# Design review: a minibinder for the kinase RsbW

The target is the serine/threonine-protein kinase RsbW from the Terrabacteria group.

Target sequence: MSGSAVSEHRLDFASPPDDVSAVHDFLAGVWGTEPTVGPEDRMAFELALIELASNVVEHAGGGARVACSLDLAVTGDGLEARLTDDGRPTSVDPSAAALPDASAESGRGLALVGMVVDELRYERDGDRNRWTVRRGRAADGAAH

Starting binder sequence: MRKVILMVLPEETFREFIEKLREGDPIKDARVLYQTEYYTMVEFKYGDNSYIAVLYEDFILIFILEQ

This is the structural model for those sequences.
Amino acid sequence: MSGSAVSEHRLDFASPPDDVSAVHDFLAGVWGTEPTVGPEDRMAFELALIELASNVVEHAGGGARVACSLDLAVTGDGLEARLTDDGRPTSVDPSAAALPDASAESGRGLALVGMVVDELRYERDGDRNRWTVRRGRAADGAAH
Amino acid sequence: MRKVILMVLPEETFREFIEKLREGDPIKDARVLYQTEYYTMVEFKYGDNSYIAVLYEDFILIFILEQ
């Protein structure tokens, strides 16, 4: 997080009993406190986080509870979020995810994330998965 | 594939946009690429360009795909 951070927000949730609606409600609260984030940036980032959270919830559907934390920072330069879960490691390399195309294999939600964010990163840290997304926005030079 | 344009449209405005692009043509070239309980991704063509629309809540994001 840079020294220009406008706000930082955190959600902890677990599936079960929580689902992706917890993330949706959390983001509505964030946008309420951050009116300078425009609708395009809100929707793009919200779609990315909804898709990532959906992936985590689907993995937990194998009968084990998955605990998650979502950290979101709003800065003058953009939006950054980190979703951490204690579920199973992913077998997909998100840096190699391709956008769906008419002749390709069925697309995955990671392709949507790549379309709407500037960076998508996955790492396994000990026994936790960590997803990091960042979307730049016009600098707060909007006072311009 | 590259994102070229990100545009957020209210659903009502999207309907008007599609009608103007199609000149009354039905949804012949539109196809669902991906769908979840939260959003739907549709590819469609108009003129010489292909587009992707992502329908989420009351809004639609439009991407034009460069050739």

All structures and changes in binding described here are computed predictions, not measurements.

## Trial 1: M1L, R2K, K3A

Three replacements alter the binder's N-terminus. The starting design has no reliable placement on the target, so its contacts are unknown. The set is predicted to be harmless but brings no gain, and the start remains the running best. L1 lies against target L99, and A3 against target M115.

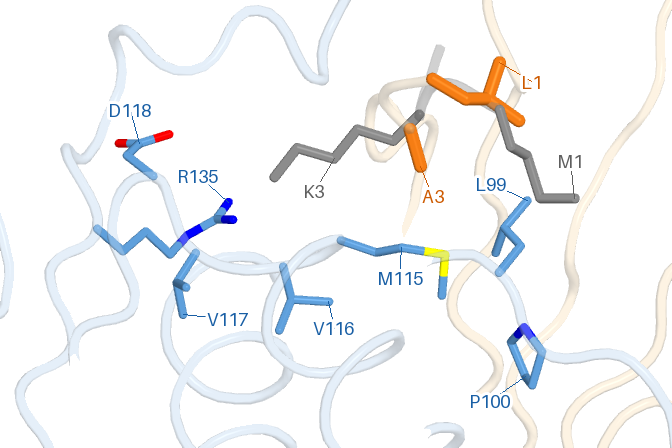
K3A and M1L near target L99 and M115, with old side chains gray, new ones orange and target residues blue. Throughout, dashed lines are the polar contacts of just the one model drawn; a bond that most other predictions lack is treated as absent in the text.

## Trial 2: M1L, K3A

The same two hydrophobic replacements come without R2K. They too are predicted to be harmless and are not kept. The contacts with target L99 and M115 recur, suggesting that arginine versus lysine at position 2 matters little.

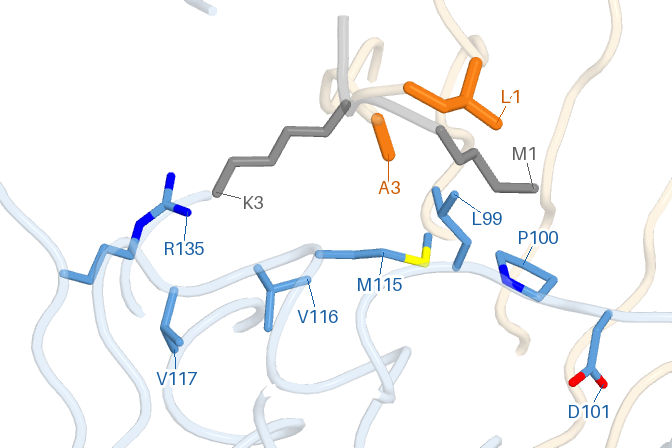
K3A and M1L near target L99, P100 and M115.

## Trial 3: K3A, Y34D, E57Q

K3A joins an acid in strand 2 and a neutral amide in a loop. The predicted effect is neutral, and nothing is retained. Placement stays uncertain, so A3 does not guarantee a defined interface.

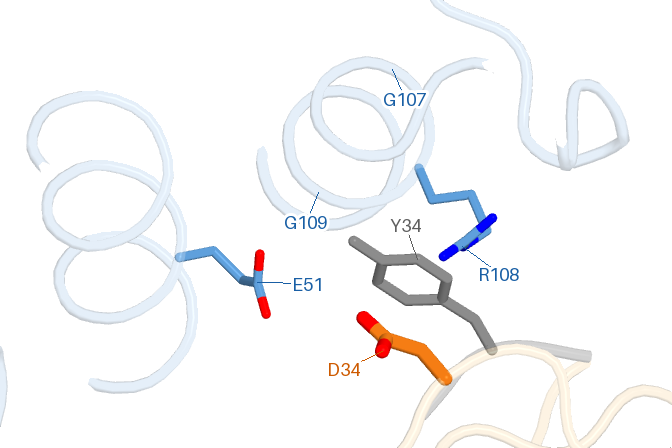
Y34D beside target E51, R108 and G109.

## Trial 4: K3N, Y39F, I52L

These strand replacements remove a charge, delete a hydroxyl and move a branch point. The combination is predicted to be harmless, but it yields no dependable docking and is set aside.

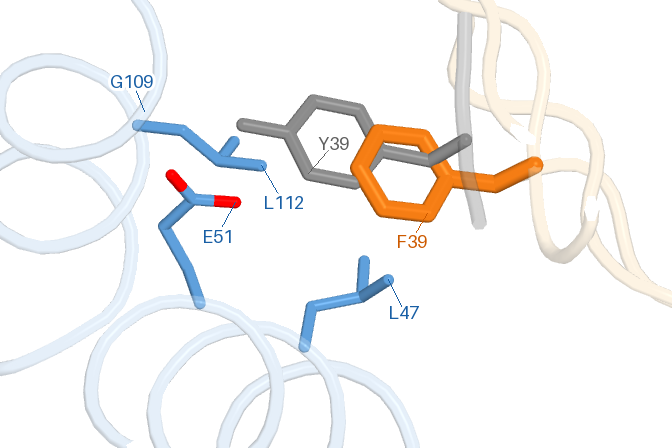
Y39F among target L47, E51 and L112.

## Trial 5: R2L, V54K

A positive charge leaves the N-terminus and another enters strand 4. The pair is predicted to be harmful and is dropped. No trustworthy contacts explain this, though lysine may suit a hydrophobic strand position poorly.

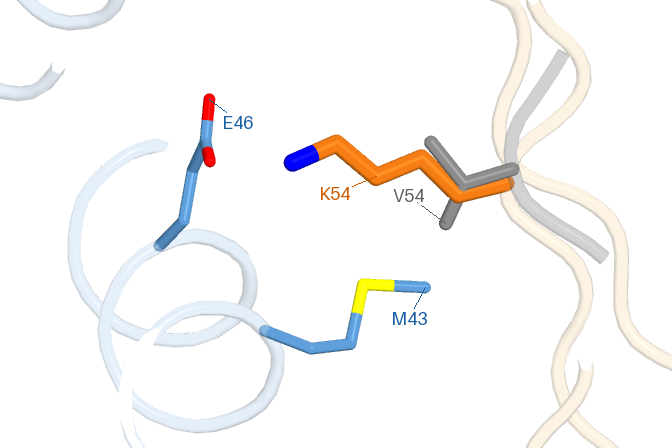
V54K near target M43 and E46, with the old binder overlaid on the new pose.

## Trial 6: Y34A, Y56F

One binder tyrosine loses its ring and another its hydroxyl. Together they are predicted to be harmful, so the start stands. With the complex still unresolved, the cause is unclear.

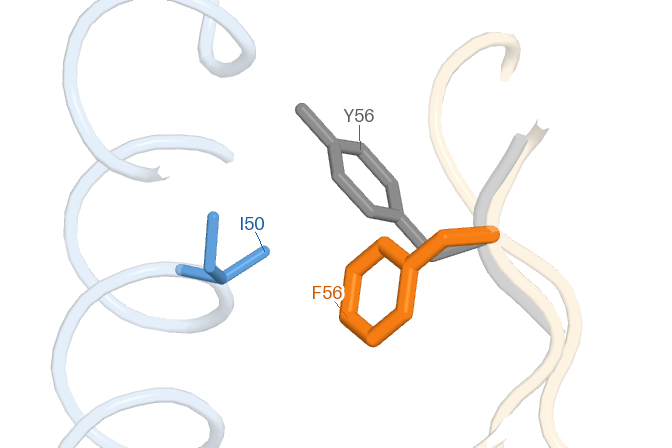
Y56F near target I50, with the old binder superimposed on the new pose.

## Trial 7: Y34E, Y39N, F59Y

Two strand tyrosines become smaller polar residues, while F59 gains a hydroxyl. Predicted to be harmful, the set is discarded. It has no settled position either, although losing the Y34 ring need not be the cause, since trial 3 tolerates that.

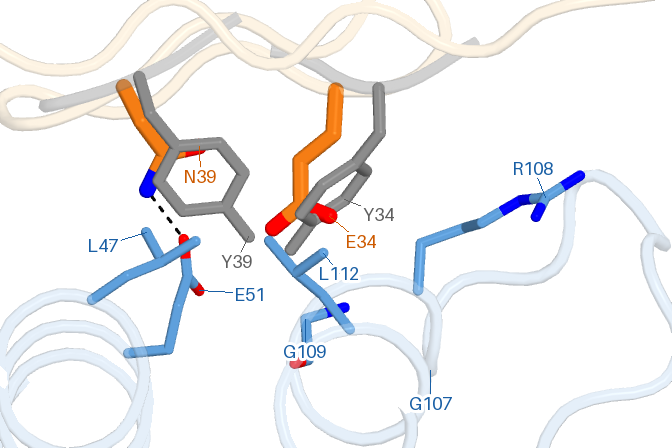
Y34E and Y39N near target L47, E51 and R108.

## Trial 8: K3A, F59K, F63L

K3A accompanies the replacement of two phenylalanines in strand 5, whose original contacts are unknown. This is predicted to be helpful and becomes the running best.

The binder now docks in a defined way. A3 rests on target M115 and forms a backbone-to-backbone hydrogen bond with it, L63 meets target M115 and V116, and K59 lies along target M43. Flexible aliphatic chains may fit these hydrophobic surfaces better than rigid rings. Earlier sets containing K3A bring no gain, which points toward strand 5 without isolating either replacement there.

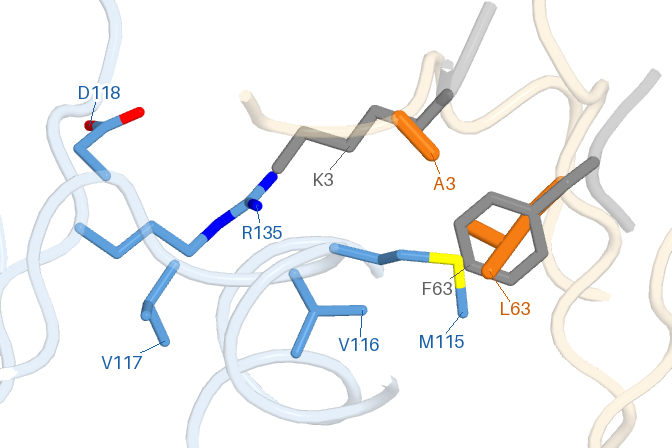
K3A and F63L beside target M115 and V116.

## Trial 9: R2K, P26N, Y38D

In the running best, R2 touches target M115, V117 and D118, forming a salt bridge with the last. Y38 contacts target V20 and I50, while P26 has no regular partner. Replacing these loop residues is predicted to be harmless, and none is kept. K2 hydrogen-bonds to the backbone of target D118 and D38 still reaches target I50, so the lost contacts appear dispensable.

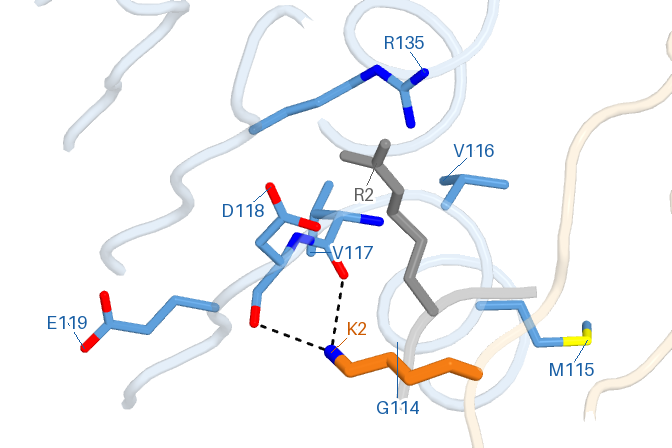
R2K near target M115, V117 and D118.

## Trial 10: Y39N, K59R

Y39, in strand 3, lies against target L47, E51 and L112 and hydrogen-bonds to that glutamate. K59 touches target M43. The pair is rejected because it is predicted to be harmful. N39 preserves the hydrogen bond, R59 adds a salt bridge to target E46, and binder Y34 picks up target E51. These gains may fail to repay the loss of a ring covering two leucines.

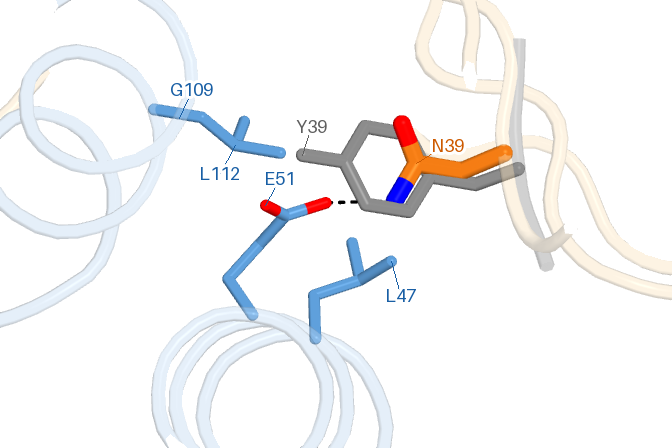
Y39N among target L47, E51 and L112.

## Trial 11: M1L, I5V, E43D

M1 grazes target G114 and M115, I5 in strand 1 meets target E40, and E43 in strand 3 makes no lasting contact. The trio is predicted to be helpful and is carried forward. L1 brushes target L99, V5 keeps target E40, and D43 stays unengaged, while binder R2 loses its salt bridge. The contacts do not explain the gain.

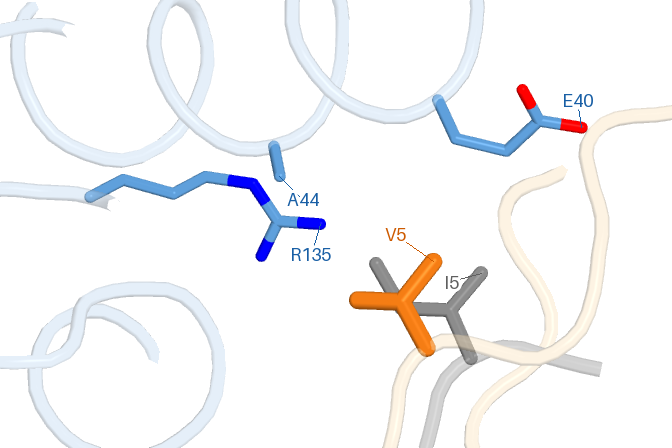
I5V near target E40, A44 and R135.

## Trial 12: T36W, Y39W

Tryptophans replace T36, which skims target E51, and Y39, which bonds to it and covers target L47 and L112. The change is predicted to be very harmful and is abandoned. W39 keeps those partners and W36 reaches target R108, but the binder shifts. Its L33 loses a backbone hydrogen bond to target R108, and its Y34 leaves target G109. The added bulk probably disturbs how the sheet sits.

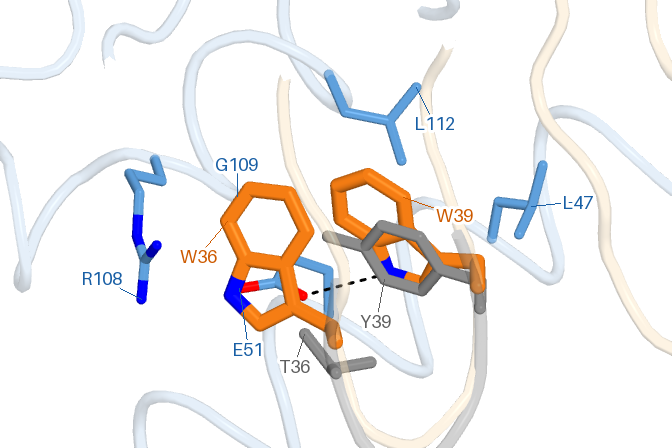
Y39W and T36W near target E51, R108 and L112.

## Trial 13: M7I, E57D, L65F

E57 touches and hydrogen-bonds to target H24, close to the like charge of target E46. M7 and L65 lightly touch target E40 and M115, respectively. These replacements are predicted to be harmful and are not adopted.

The shorter D57 scarcely reaches target H24, and I7 remains marginal. F65 settles on target M115 while binder A3 and I52 lose their packing there. The ring may displace useful neighbors, even though A3 regains its backbone bond and R2 its salt bridge.

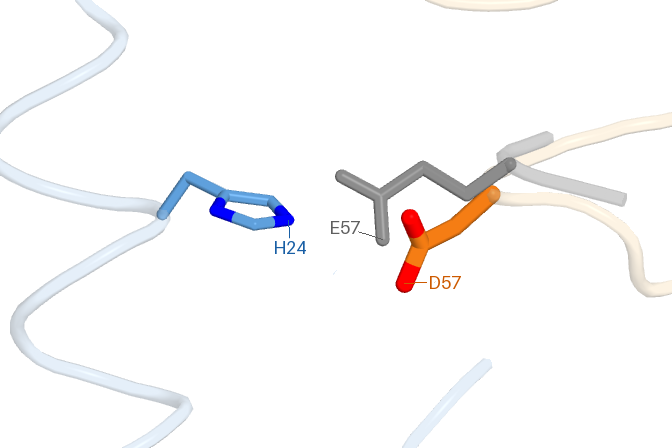
E57D beside target H24.

## Trial 14: T13D, I60V

T13, in the binder's helix, has no consistent target partner, and I60 in strand 5 only grazes target M43. The pair is predicted to be helpful and enters the running best. Contacts stay the same, leaving the benefit unexplained.

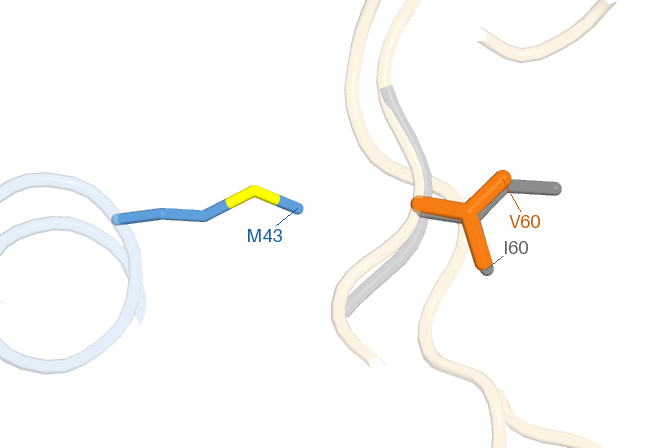
I60V beside target M43.

## Trial 15: M7A, E16R, D58G

M7 brushes target E40, while helical E16 and loop residue D58 have no stable contacts. Predicted to be helpful, all three replacements are kept. A7 remains peripheral, R16 and G58 find no partners, and binder E57 loses its hydrogen bond to target H24. Removing negative charge may suit this glutamate-rich site, but no new contact accounts for the result.

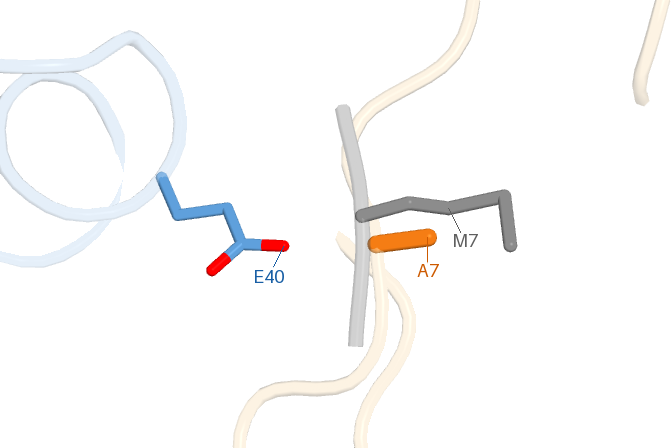
M7A beside target E40.

## Trial 16: R2K, Y38N, D48G

Of these loop residues, only Y38 now engages the target, at V20, I50 and S54. The set is predicted to be harmless, leaving the running best unchanged. N38 retains just target I50, again suggesting that this ring is optional.

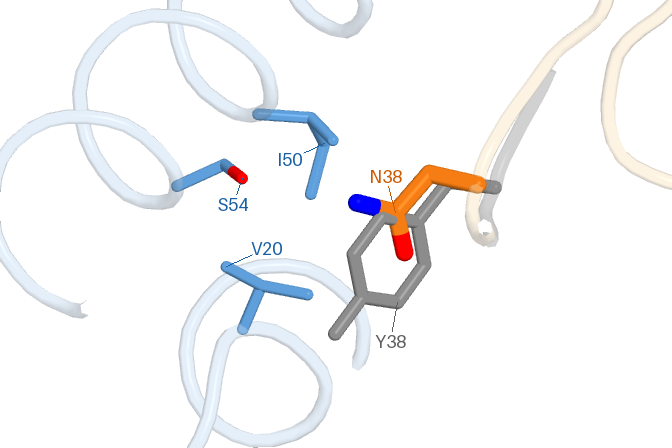
Y38N near target V20, I50 and S54.

## Trial 17: G24K, D43L, E57Q

Binder G24 and D43 lack regular contacts, and E57 leans on target H24. The combination is predicted to be helpful and becomes the running best. Q57 holds that contact, L43 just reaches target P100, and K24 stays free. Glutamine keeps the length that aspartate lacks and may ease repulsion from target E46, though all three replacements make the binder more positive.

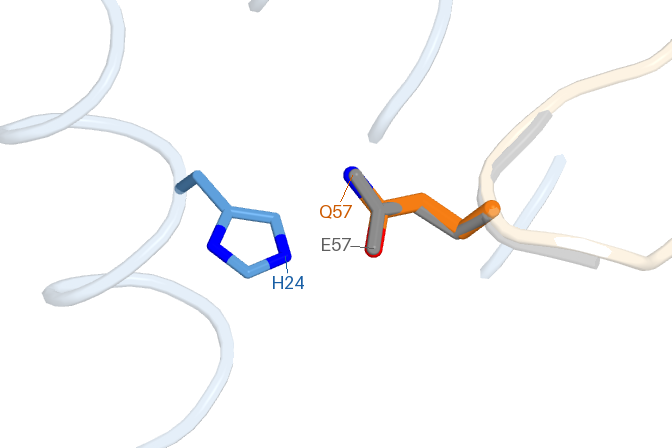
E57Q beside target H24.

## Trial 18: G47K, I52V, Q67N

I52, in strand 4, sits against target M115, whereas G47 and Q67 have no persistent partners. The replacements are predicted to be harmless and are left out. V52 still meets target M115, so a smaller branched residue seems sufficient.

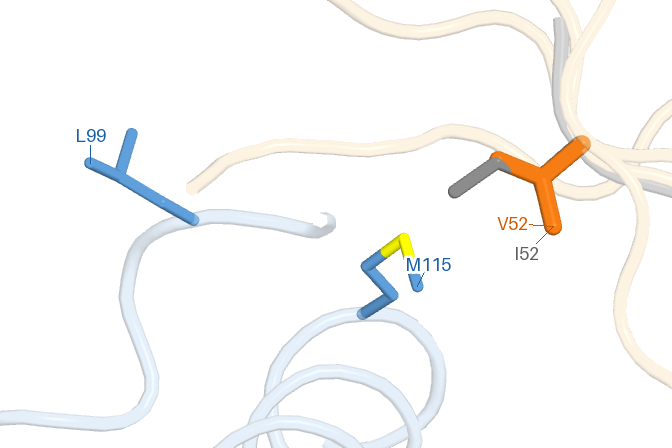
I52V near target L99 and M115.

## Trial 19: I52L, V60S, L61Y

L61, in strand 5, nestles among target M43, A44 and L47. I52 contacts target M115, and V60 skims target M43. This set is predicted to be very harmful and is rejected. Y61 keeps only target M43, L52 and S60 disengage, and the binder moves, drawing its V8 off target E40 and M43. Tyrosine may be too large for the leucine's niche, although the other replacements could also contribute.

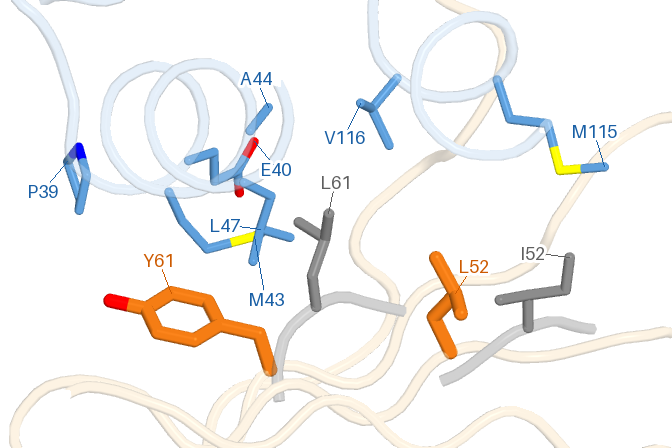
L61Y and I52L near target M43, A44, L47 and M115.

## The overall best and what the target favors

The design from trial 17 is the overall best, predicted to be far better than the start. It carries M1L, K3A, I5V, M7A, T13D, E16R, G24K, E43L, E57Q, D58G, F59K, I60V and F63L.

Final sequence: LRAVVLAVLPEEDFRRFIEKLREKDPIKDARVLYQTEYYTMVLFKYGDNSYIAVLYQGKVLILILEQ

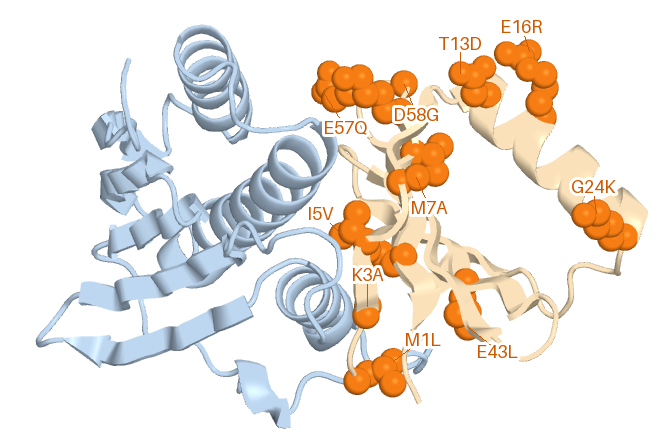
The final complex, with the target pale blue, the binder pale orange and side chains differing from the start as orange spheres.

The predictions favor a sheet that lays modest hydrophobic side chains across two target helices. Binder A3, I52 and L63 gather around target M115, binder M41 and V54 cover target L112, and L61 fits against target M43, A44 and L47. Binder V5, V8 and K59 extend the interface over target E40 and M43.

Tyrosine appears suited to places where hydrophobic surface borders an acid: Y39 bonds to target E51 and Y56 to target E46, and both touch target L47. Binder L33 and Y34 hold the edge at target R108, and neutral Q57 meets target H24. Positions 2 and 38 look tolerant.

The predictions disfavor sets that bring extra bulk to positions 36, 39, 61 or 65, asparagine to 39, lysine to 54 or aspartate to 57. Each of these comes with other replacements, so individual blame remains an inference.